The starting design was a 123-residue nanobody directed at a YCII-related domain-containing protein from Cellulomonas. All structures and effects on binding described here were predicted, not measured, and may be mistaken.

Target sequence: MSTTTTWTVLLYGDEASWKALDGPALEALDASHRTFVARCAADGHEILASEQLEYAATARVVRRSAGRPAAPTDGPFAETAEQLGGFYLVRTADGVALAQLVAEVLTEDADIRPSVDHSA

Starting nanobody: QVQLVESGGGLVQAGGSLRLSCAASGANAPPAAMTWFRQAPGKEREFVAAVKWFGGSTTYLPSVKGRFTISRDNAKNTVYLQMSSLKPEDTAVYYCGGRGFMGYNDEERYRYWGQGTQVTVSS

Modelled complex:
């Protein structure tokens, strides 16, 4: 039996481009995620959780200055066009295959990393 | 395309129970979350209960917590709202809304909507 590990799929995109999507384009984007979910089930990648985050401007941001926290402020945390938009938490025996599936099916940029192994 | 169909509404006496169903069809996967809303005549639409597909977490309008239970049947791609201890103030059209996995703006927050099912609670 293959050993499974948990992987976090962090999804990034340009919020202005997301806001500009029309109805057909939004449906196509949602369809890509439905396909991803269906393929995960078929390929033995168990999705444990998923979240779509509100836009970055709704965030509370805490920064450290001289090792001390400043009072929380409004977002975004990153002052770039690409922002964290959501994630999947996935248990799988084959994280390389999972990453390949993300590349094949989804359209967002992704950072896909395994959780630290605490089994020892 | 995902289509949502509500059923199970009707006329019931105060203190009674009903179970609403929301079936999702026409898709290879369910919406990321399924939400019940209601709208009484002359009132704004209000959130009632939601369940997330992965993780299964639930959220309830405070006034219905303890009386209503949202649940899901993964095999049937169906979400239920079990309503108990019904009151005349629960009278409304109940709508099922579905969220996409990665939504994008407030206007597109719920991608899929049913046509609604009437619940009438008489005294």
């Amino acid at each position: 039996m293959s050993t499974t590990t948990t992987w976090t799929v962090l999804l990034y995109g340009d919020e202005a481009s997301w806001k500009a999507l029309d109805g057909p384009a939004l449906e196509a984007l949602d369809a890509s995620h439905r396909t991803f979910v269906a393929r995960c089930a078929a390929d033995g990648h168990e999705i444990l959780a998923s979240e779509q985050l509100e836009y970055a401007a709704t965030a509370r941001v805490v920064r450290r200055s001289a090792g001390r926290p400043a009072a929380p402020t409004d977002g975004p945390f990153a002052e770039t066009a690409e922002q964290l938009g959501g994630f999947y938490l996935v248990r799988t025996a084959d994280g390389v295959a999972l990453a390949q599936l993300v590349a094949e099916v989804l359209t967002e940029d992704a950072d896909i990393r395994p959780s630290v192994d605490h089994s020892a | 395309q995902v289509q949502l169909v509500e059923s199970g509404g009707g006329l019931v006496q105060a203190g009674g129970s009903l179970r609403l169903s929301c079936a999702a069809s026409g898709a290879n996967a369910p919406p990321a979350a399924m939400t019940w809303f209601r709208q009484a005549p002359g009132k704004e639409r209000e959130f009632v209960a939601a369940v997330k597909w992965f993780g299964g977490s639930t959220t309830y309008l405070p006034s219905v917590k303890g009386r209503f239970t949202i649940s899901r049947d993964n095999a049937k791609n169906t979400v239920y709202l079990q309503m108990s201890s019904l009151k005349p103030e629960d009278t409304a059209v109940y709508y099922c809304g579905g969220r996409g996995f990665m939504g994008y703006n407030d206007e597109e927050r719920y991608r899929y909507w049913g046509q609604g099912t009437q619940v009438t609670v008489s005294s």

Residues are numbered sequentially along each chain, without an antibody numbering scheme. The nanobody lay across a helical region and the neighboring strands of the target. Its CDR1 rested against target Arg34, Val37 and Ala38. In CDR2, Phe54 covered a hydrophobic patch and Lys52 paired with target Glu51. CDR3 supplied most of the interface, with Phe101 and Met102 around target His33, Tyr104 against target Trp18 and Leu29, and Arg109 and Arg111 paired with target Glu54 and Glu27, respectively.

The first mutant combined Y104G and Y112W in CDR3 and was more likely to bind, by the model. Gly104 gave up the tyrosine's side-chain contacts, but kept the backbone hydrogen bond to target Tyr55 and added one to the backbone of target Trp18. Trp112 lay against target Asp30, whereas Tyr112 had hydrogen-bonded to both Asp30 and Arg34. Glycine may have let the loop settle closer, although neither substitution could be credited alone. Both were carried forward.

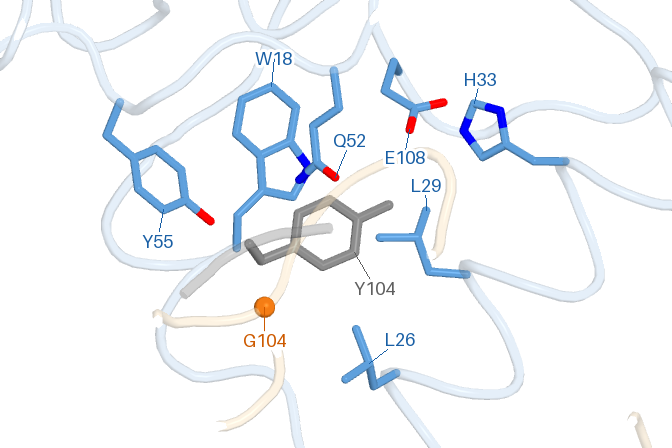
Y104G near target Trp18, Leu29 and Tyr55, with the old side chain in gray, the new in orange and target residues in blue. The close-ups each come from a single predicted structure, whose polar contacts are dashed; the description keeps to bonds found in a majority of the models.

R111W, also in CDR3, made the nanobody far less likely to bind, by the model. In the best design so far, Arg111 touched target Leu26 and formed a salt bridge with target Asp30. Tryptophan only grazed Asp30, and binder Gly104 lost its bonds to target Trp18 and Tyr55. Exchanging a flexible cation for a bulky ring probably cost the charge pair and unsettled the loop. Arg111 was retained.

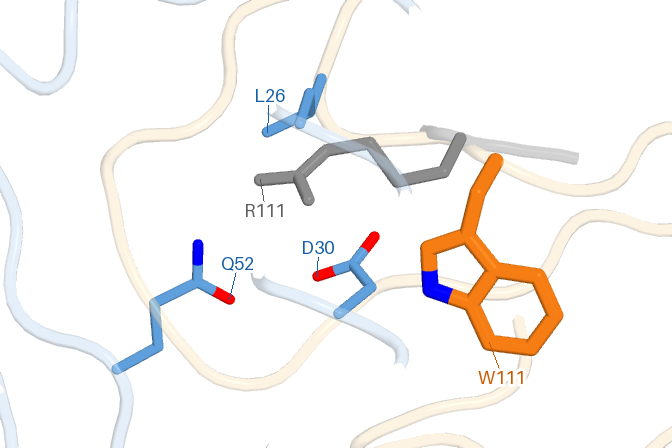
R111W beside target Leu26 and Asp30.

The model rated the CDR3 mutant F101Y more likely to bind, and it became the best design so far. Tyrosine preserved the ring's contacts with target His33, Val37 and Tyr88, while its backbone gained a hydrogen bond to target Asp30. This partly polar pocket appeared to suit a hydroxylated ring, though no bond from the hydroxyl itself accounted for the gain.

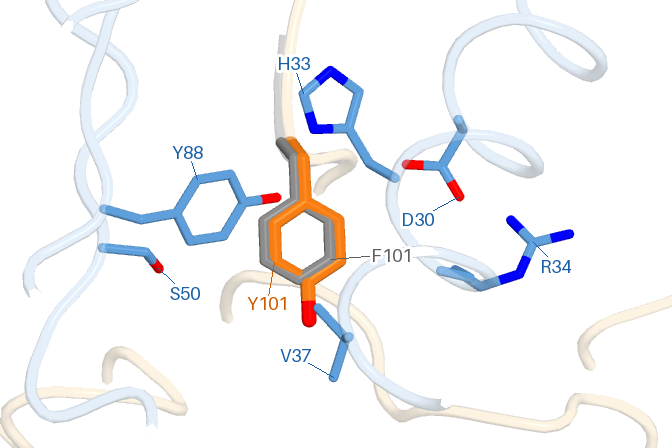
F101Y among target Asp30, His33, Val37 and Tyr88.

With A29D in CDR1 and R99H in CDR3, binding was less likely, by the model. Asp29 stayed against target Arg34 but lost alanine's contact with target Val37, and binder Asn28 left target Ala38. Neither residue at position 99 touched the target consistently. A carboxylate may have been unwelcome beside the valine, but an indirect effect of His99 was also possible. Neither substitution was kept.

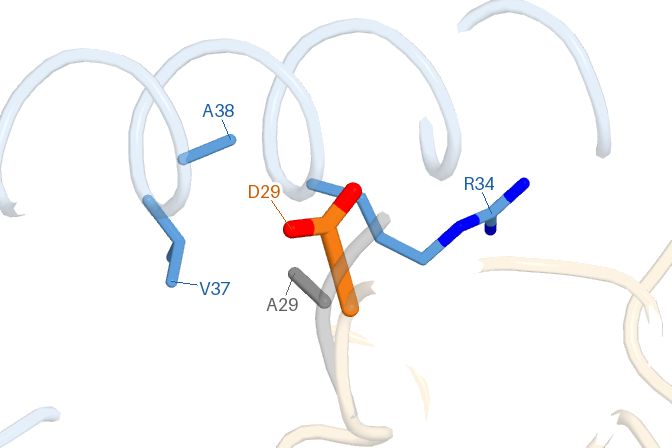
A29D near target Arg34, Val37 and Ala38.

G104R yielded a mutant that the model judged more likely to bind. Glycine's backbone bonds to target Trp18 and Tyr55 gave way to hydrogen bonds from the arginine to the backbone of target Lys19 and Leu21, with further contact along Lys19 and Leu26. Binder Asn105 also gained bonds to the backbone of target Leu53 and to target Tyr55. Arginine's reach and multiple donors plausibly suited the carbonyls where a target helix ran into a loop. Arg104 joined the best design so far.

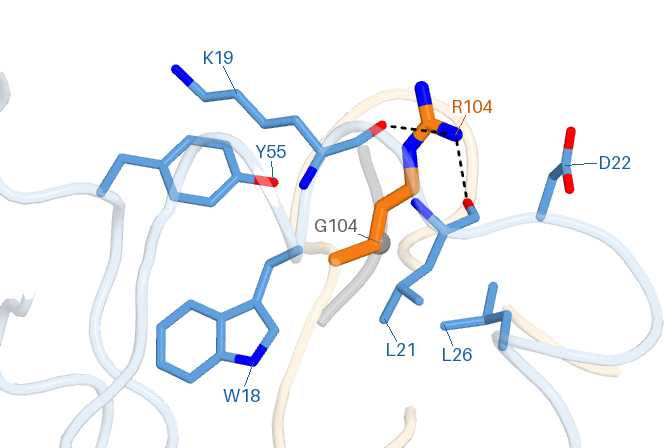
G104R beside target Trp18, Lys19, Leu21 and Leu26.

R111I was less likely to bind, by the model, and was set aside. Isoleucine still touched target Leu26 and Asp30, as the arginine had, but could not form the salt bridge with Asp30. Nonpolar contact alone seemed a poor replacement for the charge.

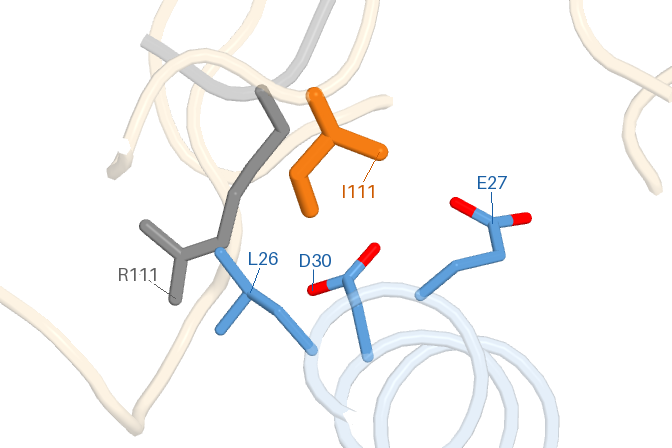
R111I near target Leu26, Glu27 and Asp30.

In CDR2, F54L left the modelled nanobody much less likely to bind and was not adopted. Leucine reached target Val37 and Ile47 but missed Ala49, which phenylalanine had also covered. Neighboring Gly55 of the binder lost its backbone bond to target Leu48, and binder Arg104 lost its bond to target Leu21. A broad, flat ring was probably needed to span this patch and hold CDR2 against the strand.

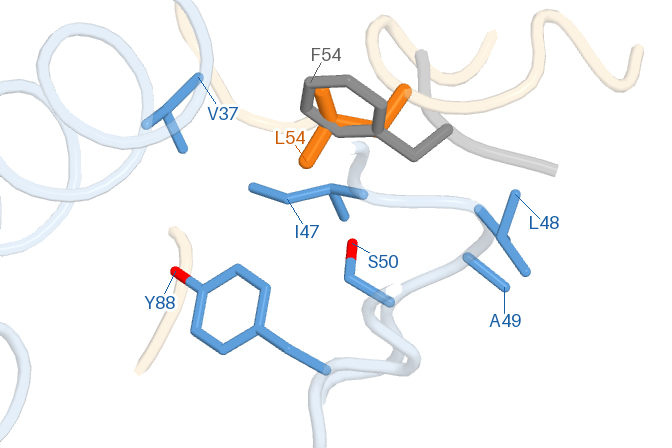
F54L over target Val37, Ile47 and Ala49.

The CDR3 mutant G103A was far less likely to bind, by the model, so glycine stayed. The backbone bond to target Gln52 survived, but adjacent Met102 of the binder lost contact with target Leu11 and Gly85. The added methyl group may have crowded the loop or restricted its backbone, shifting the methionine in its pocket.

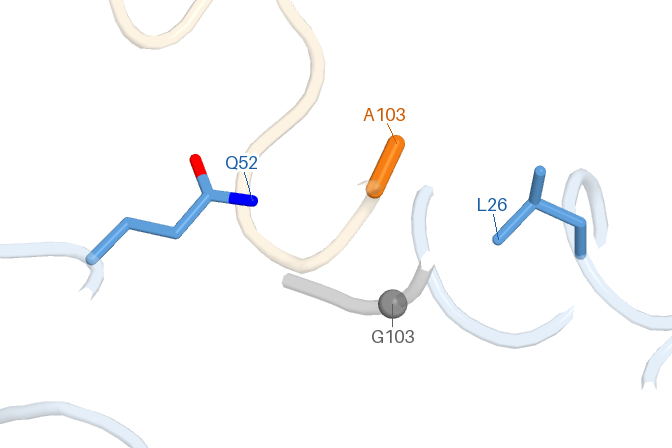
G103A near target Leu26 and Gln52, with the old binder laid onto the new pose.

Pairing A29E in CDR1 with N105H in CDR3 made binding far less likely, by the model. Glu29 touched target Ala38 in place of Arg34 and Val37. His105 retained asparagine's bonds to target Leu53 and Tyr55, but only rested against target Glu54, to which asparagine had hydrogen-bonded. Either loss could have contributed, and both substitutions were dropped.

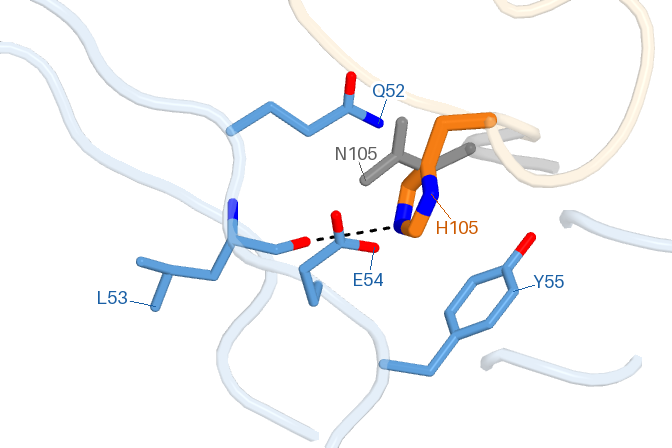
N105H along target Gln52, Leu53, Glu54 and Tyr55.

F54Y was about as likely to bind as the best design so far, by the model. Tyrosine covered the same target residues as phenylalanine, namely Val37, Ile47 and Ala49. This supported the idea that the ring mattered, with the hydroxyl tolerated but adding nothing evident. Phe54 remained.

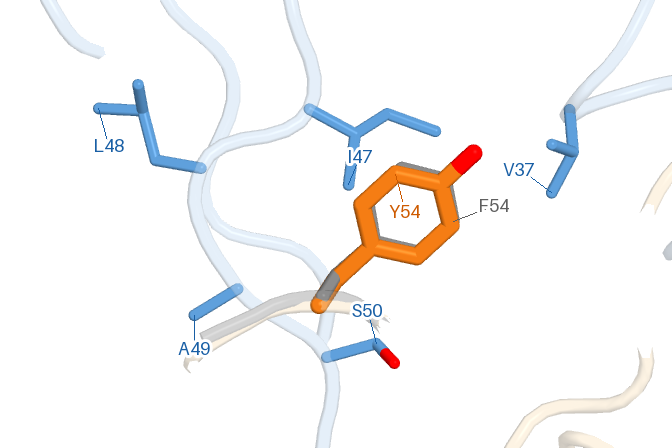
F54Y over target Val37, Ile47 and Ala49.

The model found D106N, in CDR3, less likely to bind, and it was not retained. Aspartate and asparagine both lay against target Tyr55, so the contacts did not explain the decline. Since the two are nearly identical in shape, the negative charge may have been useful, perhaps in balancing nearby basic residues.

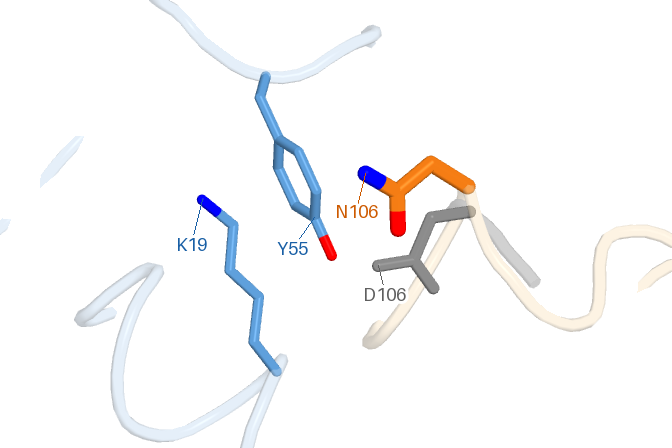
D106N near target Lys19 and Tyr55.

For N105T, binding was less likely, by the model. Threonine stayed close to target Gln52 and Tyr55 and touched Glu54, but made none of asparagine's hydrogen bonds to target Leu53, Glu54 or Tyr55. The short, branched side chain presumably could not reproduce the geometry of the amide. Asn105 was kept.

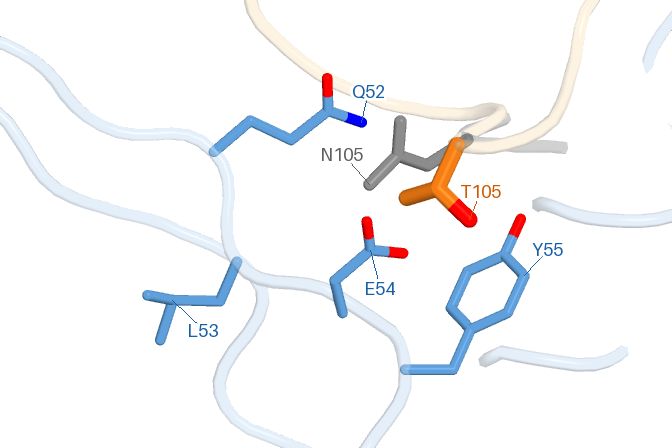
N105T along target Gln52, Leu53, Glu54 and Tyr55.

R111T gave a mutant that the model considered less likely to bind, and it was discarded. Threonine had no stable contact with the target, forfeiting both Leu26 and the salt bridge to Asp30. Binder Arg109 also lost its pairing with target Glu54. Position 111 appeared to need both length and positive charge.

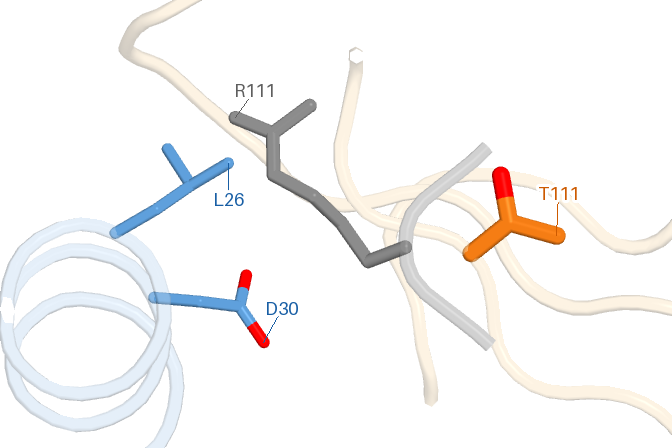
R111T near target Leu26 and Asp30.

Together, G55I in CDR2 and R111W in CDR3 were less likely to bind, by the model. Ile55 touched target Ala49 but lacked glycine's backbone bond to target Leu48. In this background Trp111 lay against target Leu26 and Asp30, again without a salt bridge. Two polar interactions had been traded for nonpolar contact, and their separate costs were unresolved. Neither substitution was carried forward.

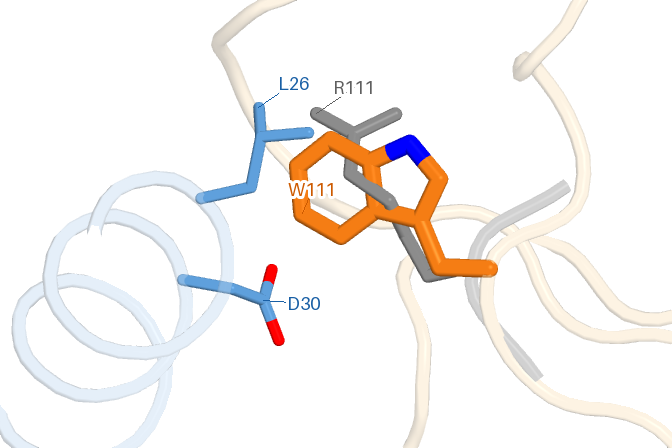
R111W against target Leu26 and Asp30.

The double CDR3 mutant G100M with R109Q was much less likely to bind, by the model, and was rejected. Gly100 had only brushed target Asp30 and Gln52, whereas methionine pressed against Leu26 and Asp30, possibly competing with binder Arg111, which lost some contact with that aspartate. Gln109 made no lasting contact in place of the salt bridge to target Glu54. Crowding and loss of charge could both have been responsible.

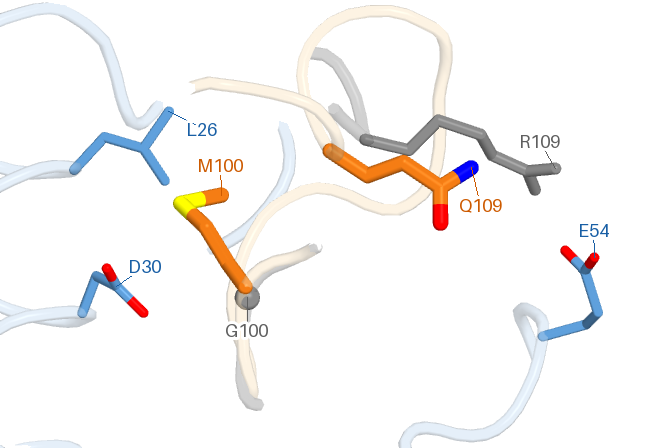
G100M and R109Q near target Leu26, Asp30 and Glu54.

By the model, D106R made binding far less likely, so Asp106 stayed. Arginine still touched target Tyr55, but binder Asn105 lost its backbone bond to that residue, and binder Met102 lost contact with target Gly86 and Glu108. Reversing the charge did more harm than removing it, consistent with a preference for an acid here, although the extra bulk may also have disturbed the loop.

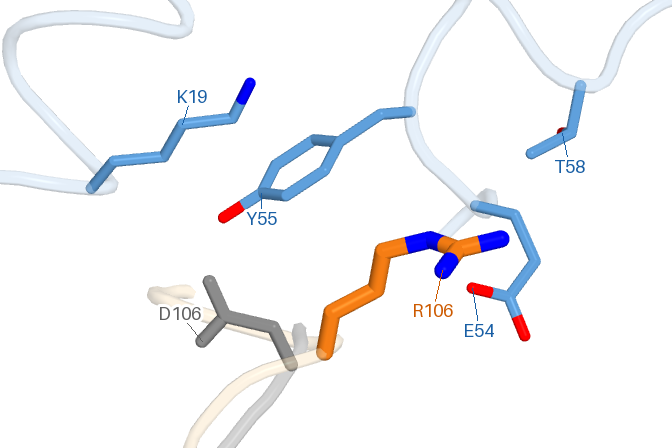
D106R near target Lys19, Glu54 and Tyr55.

G100N was likewise far less likely to bind, by the model, and was not kept. Asparagine made firmer contact with target Asp30 than glycine had, but binder Met102 lost target Glu108 and binder Asn105 lost its bond to target Leu53. This single substitution suggested that CDR3 needed the small size or backbone freedom of glycine at position 100.

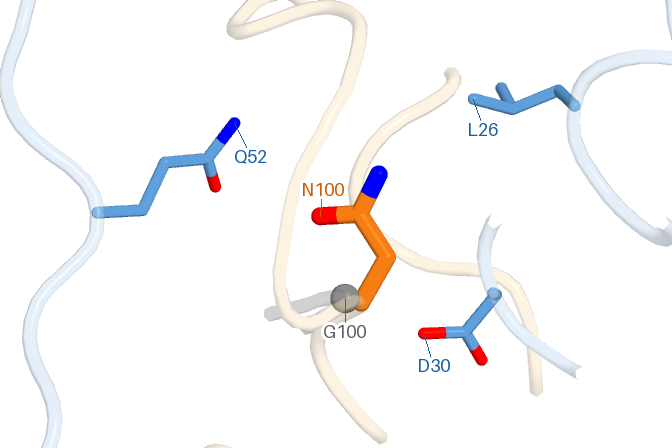
G100N near target Leu26, Asp30 and Gln52.

The best design overall was the one obtained with G104R, which differed from the start by F101Y, Y104R and Y112W. By the model, it was far more likely to bind than the starting nanobody, and its interface was predicted with confidence.

Final nanobody: QVQLVESGGGLVQAGGSLRLSCAASGANAPPAAMTWFRQAPGKEREFVAAVKWFGGSTTYLPSVKGRFTISRDNAKNTVYLQMSSLKPEDTAVYYCGGRGYMGRNDEERYRWWGQGTQVTVSS

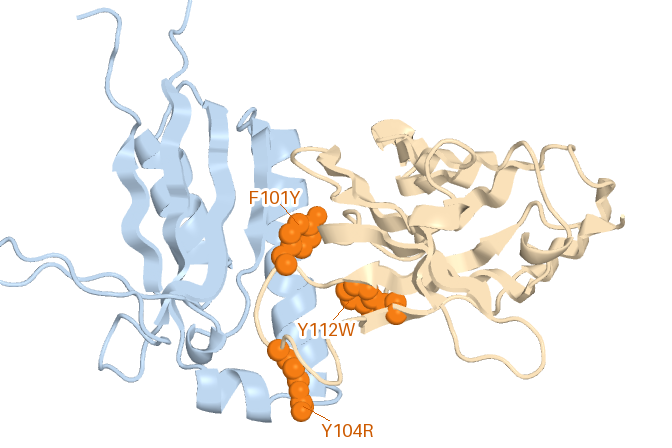
The final complex, with the target in pale blue, the binder in pale orange and the side chains that differ from the start as orange spheres.

For this target, the predictions favored aromatic rings at two binder positions: phenylalanine or tyrosine at 54, over target Val37, Ile47 and Ala49, and tyrosine at 101, beside target His33 and Tyr88. Met102 occupied the pocket around target Leu11 and Trp18, though it was never varied, and Trp112 was accepted only as part of a pair. Around this core, the predictions favored Arg104 reaching the backbone of target Lys19 and Leu21, Asn105 bonding along target Leu53 to Tyr55, an aspartate at 106, and Arg111 paired with target Asp30. They disfavored replacing Gly100 or Gly103, putting leucine at 54, removing or reversing the charge at 106, and removing it at 111. Acids at binder position 29, a bulky residue at 55 and loss of the Arg109 salt bridge to target Glu54 also looked best avoided, though those substitutions were tested only in combination.